The starting design is a 91-residue minibinder that lays its second strand and second helix against a (2Fe-2S) ferredoxin domain-containing protein from Rhodospirillales. No binding has been measured; every structure and outcome here is a computed prediction.

Target sequence: MPEDPPPFFDHHVFVCTNKGGCADEGSKKLAKHMKSQAKAMGLKRVRVNTTGCMGRCKFGPVFAVYPEGVWYSPQDRDDVEEILATHLRDGGRVERLMLPGRKR

Starting design: GERERLLREIRRRIYEELRRVRGFEEYGEERVFRVRLIFRRRDEETGRLRRVSEVFELDARAIEDFYRSLSYIPEIFNIDELLELTIEEIQ

The predicted pose of the binder on its target:
Amino acid sequence: MPEDPPPFFDHHVFVCTNKGGCADEGSKKLAKHMKSQAKAMGLKRVRVNTTGCMGRCKFGPVFAVYPEGVWYSPQDRDDVEEILATHLRDGGRVERLMLPGRKR
Amino acid sequence: GERERLLREIRRRIYEELRRVRGFEEYGEERVFRVRLIFRRRDEETGRLRRVSEVFELDARAIEDFYRSLSYIPEIFNIDELLELTIEEIQ
């Protein structure tokens, strides 16, 4: 019997764009860059969603990557590209950009 | 516990919101949905629960995409109490 199809995407990235917080640090533009670059790199299994406040705006731009549960704070386009290449393409981590884990 | 109960509620609401959606077929086309959340989150400075409303778009081919993607939302949004979850197709 055929198996269920693979999931549509392997990584779901949630980006905080709350005004008065992450958006003031340019998170909307960084999210747009990530979407554009993921497509340019041929990363078909990456989804990027913008959201409002995820409760961690004190860290600046906040990008949450699931299902891994890894939270990043990229500051510019180069940081976003490093996350794309190192984590989303290659399966590693960009440790310098990581935020502390969130309690359950 | 509390998280397990919240996840079960989310899955139940996903089912209720999407039970009439047709064309969720294997290898079907991607469709775009608006997800709206209303919830309470504890403010760490004041200790008070604050009502929060959030909305985002989710592309999906199957209800399973919602189950997987939205299973993360209690952690992502630091939800203490879920008040409302709605899903409606757009475009």

On the binder's strand, Glu54, Phe56, Glu57 and Asp59 follow the target from Cys53 back to Arg47, which also forms a salt bridge with binder loop residue Glu30. On the helix, Tyr72, Ile76 and Phe77 cover a largely hydrophobic target patch of Phe14, Thr51, Met54, Tyr66 and Pro67, while Ser69 and Glu75 hydrogen-bond to target His12 and Tyr66, respectively. Each mutant carries replacements in the binder and is compared with the working design, the best so far.

Is the Glu26His/Asn78Asp mutant predicted to bind the target more strongly?

Prediction: No, it appears comparable. Both positions lie in loops. Neither side chain at 26 holds a steady contact, and Asp78, like Asn78, only grazes target Arg102, so the new charge seems to go unused. The starting design remains the working design.

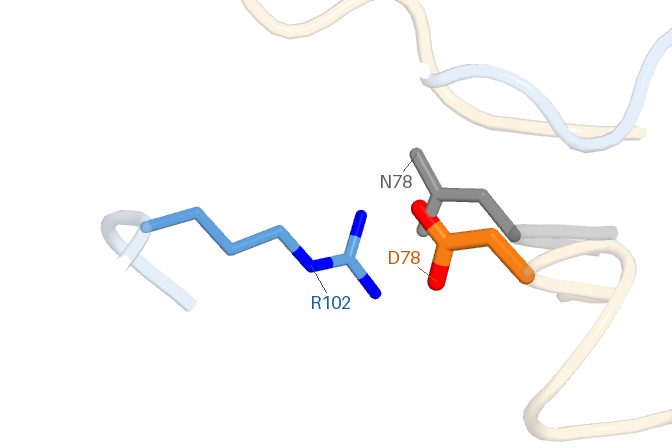
Asn78Asp beside target Arg102, with the old side chain in gray, the new one in orange and target residues in blue. Throughout, dashed lines are the polar contacts of just the one model drawn; the description keeps to bonds found in a majority of the models.

Assuming Glu57Asn/Tyr72Met were built, would it beat the working design?

Prediction: Probably not; they would be even. Strand residue 57 reaches target Asn49 through its backbone, a bond that survives the replacement. On the helix, Met72 keeps target Tyr66 but gives up the aromatic ring's contacts with Phe14 and Pro67. New packing of binder Leu58 on target Asn49, and binder Asp65 on target Phe8, may compensate. Neither replacement is kept.

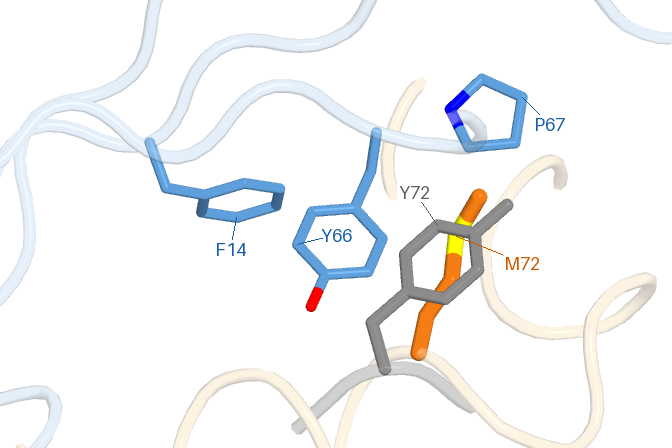
Tyr72Met with target Phe14, Tyr66 and Pro67.

Should Phe77Ala go into the affinity-maturation round?

Prediction: No; it seems to undermine binding severely. Phe77, on the second helix, rests against target Thr51 and Met54, and with alanine the binder cannot be placed reliably. A methyl group presumably cannot fill the hydrophobic space the ring occupies. Phe77 stays.

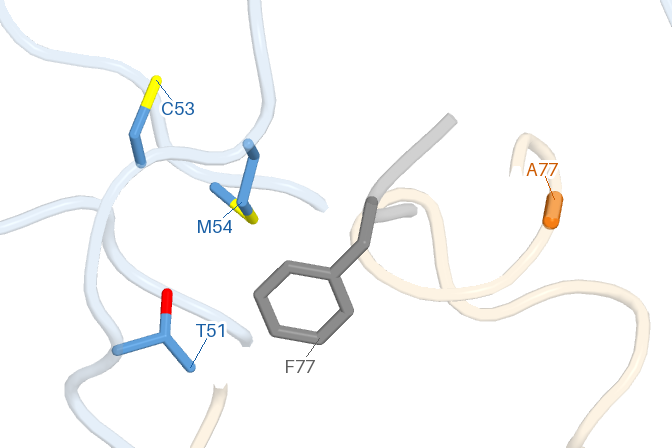
Phe77Ala, laid onto the earlier design's pose, with target Thr51, Cys53 and Met54.

How would you characterise the effect of Asp65Ser/Glu75Lys on binding?

Prediction: Unfavourable; binding suffers. On the helix, Ser65 trades a faint touch of target Phe8 for a hydrogen bond to His12. Lys75 retains a backbone bond to target Arg102 but loses glutamate's hydrogen bond to Tyr66 and its packing on both residues. Binder Asp59 also loses its backbone bond to target Arg47. A positive charge plausibly suits the target's basic tail poorly, though either replacement could be responsible. Both are dropped.

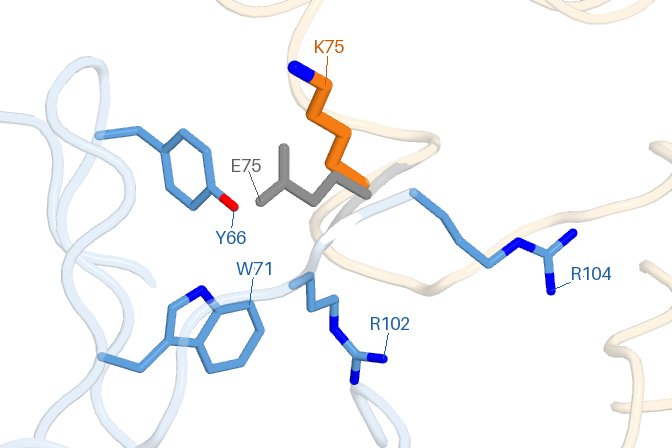
Glu75Lys with target Tyr66, Trp71, Arg102 and Arg104.

Is Arg68Lys worth synthesizing for tighter binding?

Prediction: Probably not; binding looks unchanged. Helix residue Arg68 leans on target Pro7, whereas lysine hydrogen-bonds to the backbone of target Phe9, and binder Asp59 loses its backbone bond to target Arg47. Either long, positive side chain seems acceptable here. Arginine stays.

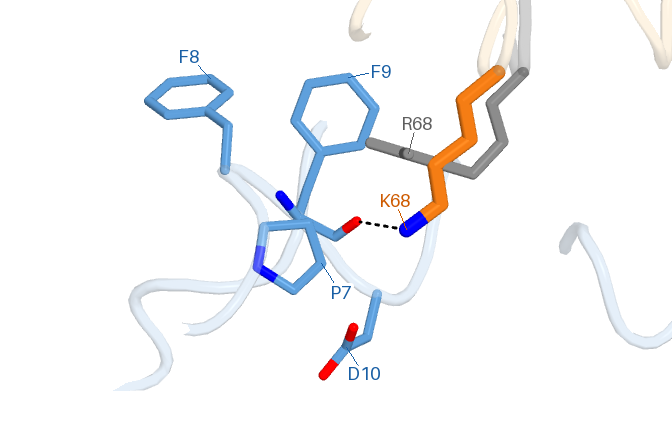
Arg68Lys with target Pro7, Phe8, Phe9 and Asp10.

Is the Ile73Leu mutant predicted to bind more strongly?

Prediction: Yes, it appears to bind far more strongly. Helix residue Ile73 has no steady target contact, and leucine only brushes target Phe14. More changes along the binder's strand: Leu58 packs against target Asn49, and Asp59 gains a hydrogen bond to Asn49 and a salt bridge to target Arg47. Leucine branches farther from the backbone and suits helices better, so it may help helix and strand settle together. This becomes the working design.

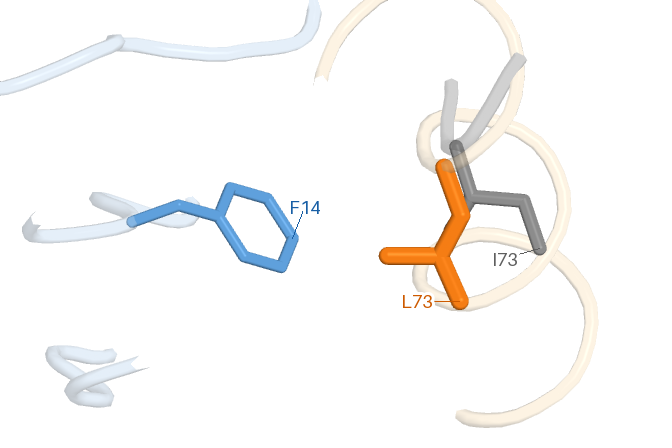
Ile73Leu beside target Phe14.

If Val55Trp/Asn78Glu were built, would it outdo the working design?

Prediction: Probably not; it would fall far short. Unlike valine, Trp55 on the strand packs against target Thr51 and Gly52, and its backbone pairs with Gly52. Loop residue 78 exchanges a hydrogen bond to target Arg104 for a salt bridge to Arg102. Meanwhile, binder Asp59 gives up its salt bridge to target Arg47 and hydrogen bond to Asn49, turning to target Lys35. That rearrangement may outweigh the gains, but neither replacement can be singled out. The pair is set aside.

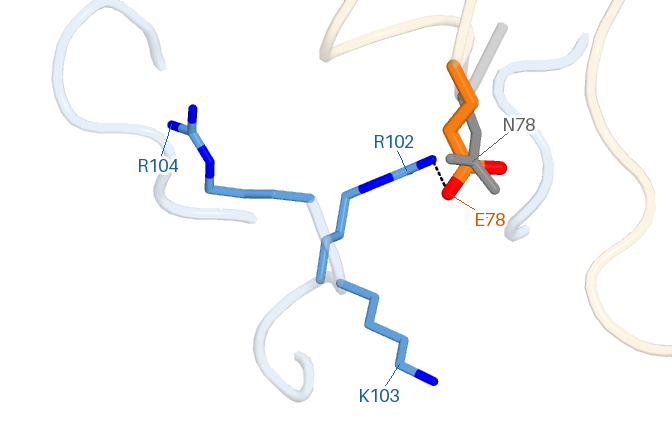
Asn78Glu with target Arg102, Lys103 and Arg104.

Should Glu57Gln/Leu73Pro go forward for affinity maturation?

Prediction: No; it seems to damage binding badly. Glu57 lightly touches target Asn49 and Thr50, and Leu73 grazes target Phe14, but the mutant yields no trustworthy docked structure. Proline is the likelier cause, since it lacks the backbone hydrogen a helix needs and another amide at 57 was tolerated in an earlier pair. Neither is retained.

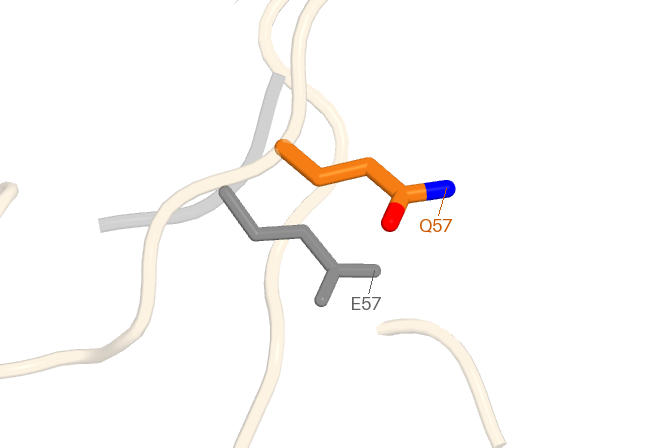
Glu57Gln, with no target residue near enough to draw.

What effect does Asp65Glu have on binding?

Prediction: An unfavourable one; binding weakens. In the working design, helix residue Asp65 nestles against target Pro7, Phe8 and Phe9 and hydrogen-bonds to the Phe8 backbone. Glutamate loses that bond and Pro7, while binder Arg61 comes close to the like-charged target Arg47. The extra methylene probably carries the carboxylate past its partner. Aspartate stays.

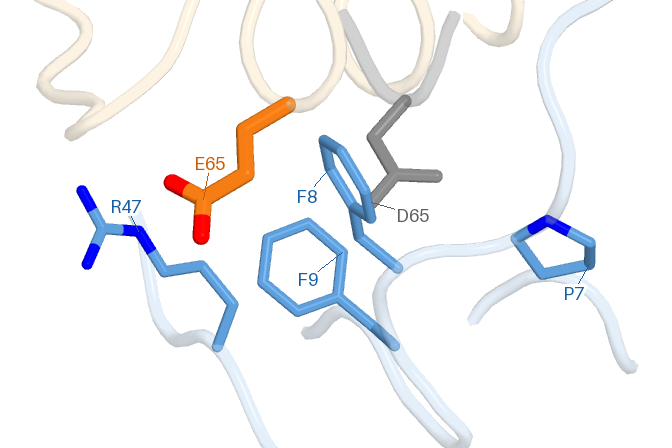
Asp65Glu with target Pro7, Phe8, Phe9 and Arg47.

Is Arg68Gln worth making if the goal is tighter binding?

Prediction: No, it probably binds worse. Both side chains hydrogen-bond to the backbone of target Phe9, so the local contact does not explain the loss. Elsewhere, target Arg47 switches its salt bridge from binder Asp59 to Asp65, and binder Glu54 leaves target Gly52. Given the earlier tolerance of lysine, positive charge at 68 may help maintain the arrangement. Arg68 is kept.

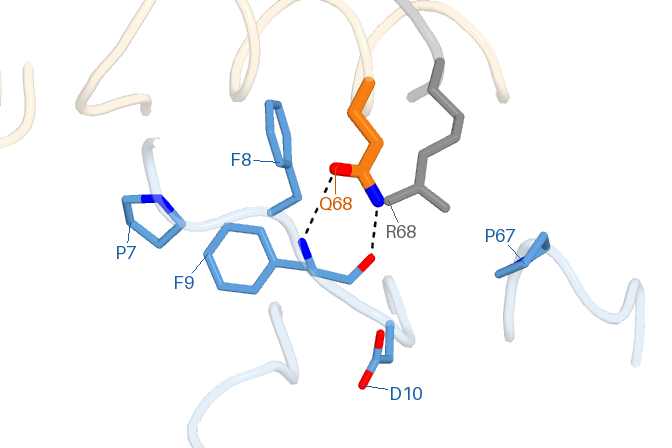
Arg68Gln with target Pro7, Phe8, Phe9, Asp10 and Pro67.

Is the Glu75Asp mutant predicted to bind more tightly?

Prediction: No, it appears to bind more weakly. The shorter acid preserves the hydrogen bond and packing with target Tyr66 and adds a backbone bond to target Arg102. Binder Arg3 now lies against target Arg104, possibly an awkward meeting of like charges, but the contacts offer no clear explanation. The working design is unchanged.

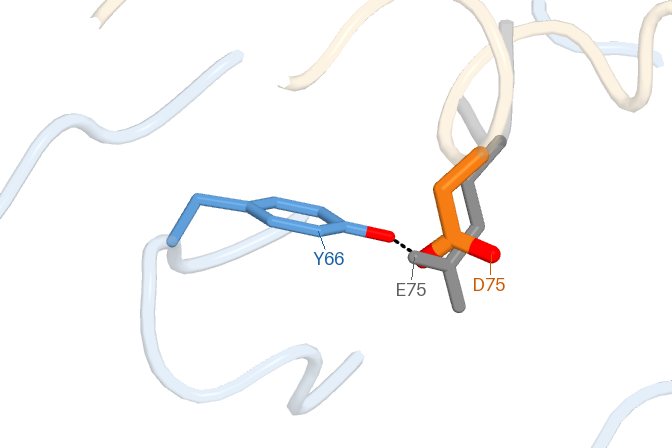
Glu75Asp beside target Tyr66.

Assuming Tyr27Phe were built, would it beat the working design?

Prediction: Probably not; it would trail by a wide margin. Loop residue Tyr27 packs against target Phe8, whereas phenylalanine makes no lasting contact. Binder Glu30 loses its salt bridge to target Arg47, and binder Asp59 its hydrogen bond to target Asn49. The hydroxyl may help position the loop that carries Glu30. Tyrosine stays.

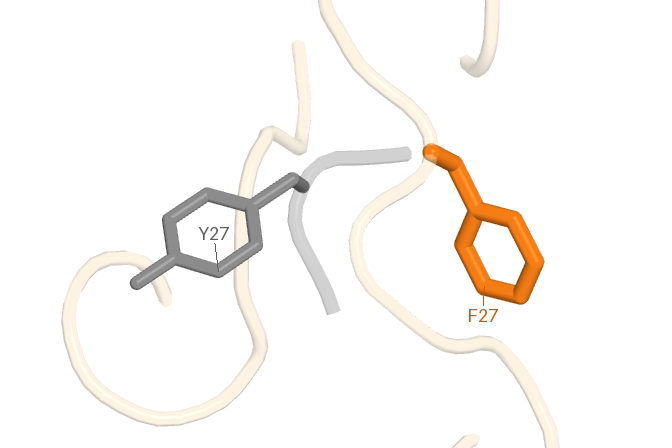
Tyr27Phe, with the old binder laid onto the new pose and no target residue close enough to draw.

Does Glu44Asp belong in the affinity-maturation round?

Prediction: No; it seems to undermine binding greatly. Loop residue Glu44 has no steady partner on the target, aspartate just reaches target Lys103, and binder Arg11 gains a salt bridge to target Asp4. These contacts do not account for so large a loss. The replacement is discarded.

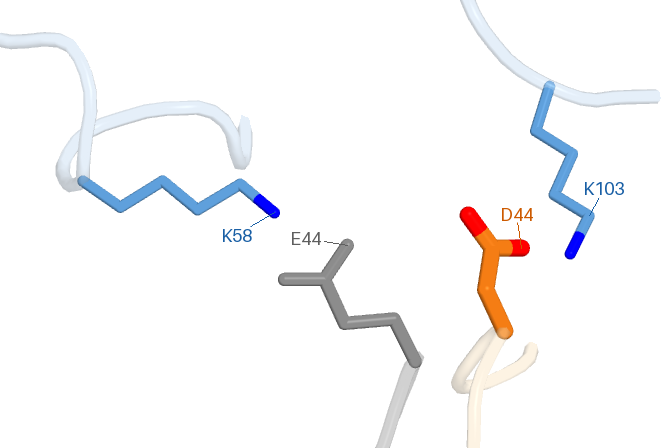
Glu44Asp with target Lys58 and Lys103.

How would you describe the effect of Leu73Met/Asp80Ala on binding?

Prediction: Strongly unfavourable; binding suffers markedly. Met73 packs more fully on target Phe14 than leucine does, and binder Arg41 gains a bond to the backbone of target Cys53. Position 80, on the third strand, has no steady target contact either way. The cost may lie within the binder's fold, and could come from either replacement. Leu73 and Asp80 remain.

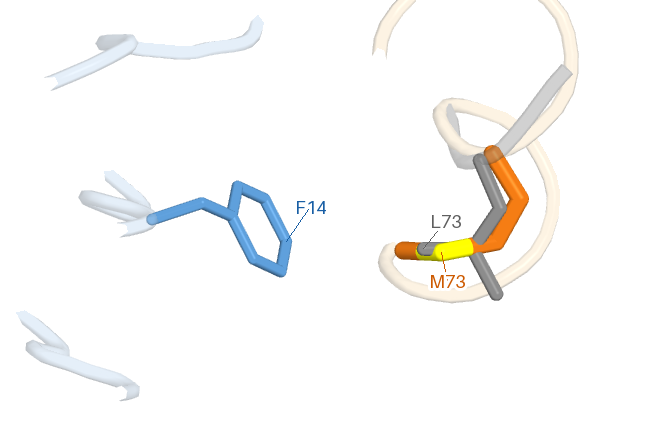
Leu73Met beside target Phe14.

Is Phe56Leu worth synthesizing for tighter binding?

Prediction: No, it probably binds worse. Leucine packs on target Thr51 as the ring does, but farther along the strand binder Asp59 loses its hydrogen bond to target Asn49. The branched side chain may seat the strand slightly differently. It is not carried forward.

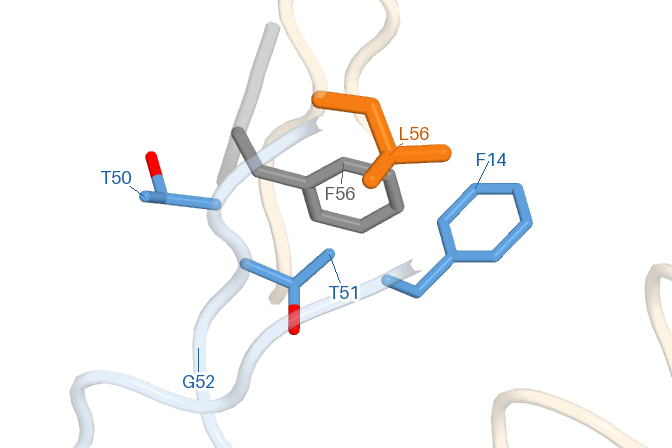
Phe56Leu with target Phe14, Thr50, Thr51 and Gly52.

Is the Phe56Ala/Arg61Met mutant predicted to bind more strongly?

Prediction: Yes, it appears to. Ala56 only skims target Thr50 and Thr51, but its neighbours Val55 and Glu57 now pair backbone to backbone with target Gly52 and Thr50, respectively. A small side chain may let the strands approach in a way leucine does not. In the following loop, Met61 packs on target Phe9, where arginine had no steady contact. Binder Asp59 loses its salt bridge to target Arg47, and binder Asp65 its hold on target Pro7 and the Phe8 backbone. The credit cannot be divided, and both replacements enter the working design.

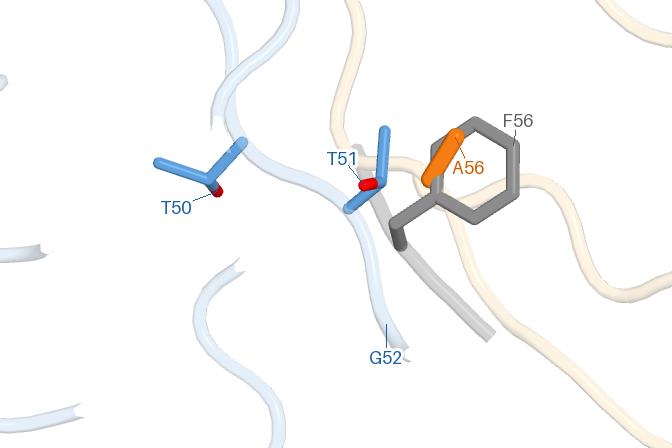
Phe56Ala with target Thr50, Thr51 and Gly52.

If Val55Trp/Glu75Asp were built, would it surpass the working design?

Prediction: Most likely, yes. Trp55 keeps the backbone pairing with target Gly52 and spreads its ring over Thr50, Thr51 and Gly52. Asp75 retains its contacts with target Tyr66 and Arg102, adding a hydrogen bond to Tyr66 and a salt bridge to Arg104. Each replacement appeared earlier in a mutant predicted to bind worse, so the benefit seems to depend on their combination or on the Ala56/Met61 background. Both are kept.

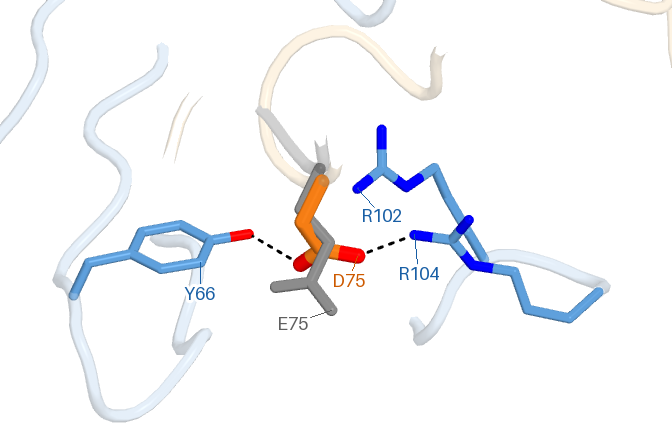
Glu75Asp with target Tyr66, Arg102 and Arg104.

The best design overall carries Val55Trp/Phe56Ala/Arg61Met/Ile73Leu/Glu75Asp. Its interface is modelled with confidence, and it is predicted to bind far better than the starting design.

Final design: GERERLLREIRRRIYEELRRVRGFEEYGEERVFRVRLIFRRRDEETGRLRRVSEWAELDAMAIEDFYRSLSYLPDIFNIDELLELTIEEIQ

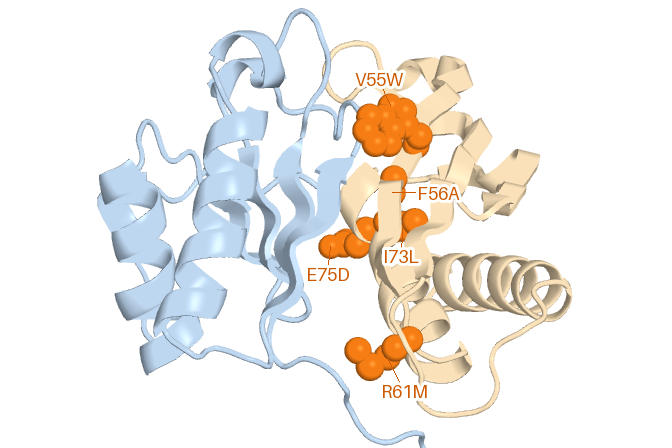
The final complex, with the target in pale blue, the binder in pale orange and side chains that differ from the start as orange spheres.

What does this target want from a binder?

The predictions favor a helix that covers target Phe14, Met54 and Tyr66 with hydrophobic side chains: a large ring at binder position 77, leucine at 73, and Tyr72 and Ile76 alongside. They also favor a strand whose backbone pairs with target Thr50 and Gly52, achieved here with Trp55 and a small Ala56, followed by Met61 against target Phe8 and Phe9.

Around this core, the favored designs offer acids to the target's arginines. Binder Glu30 and Asp65 meet Arg47, with Asp59 bonding to it and to Asn49, while binder Asp75 reaches Tyr66 and Arg104. Tyrosine at 27, glutamate at 44 and a positive side chain at 68 are best preserved.

The predictions discourage alanine at 77, leucine at 56, glutamate at 65 and, less certainly, proline in the helix or lysine at 75. Extra contacts do not guarantee a predicted gain, and a replacement that disappoints in one background can be part of an improvement in another.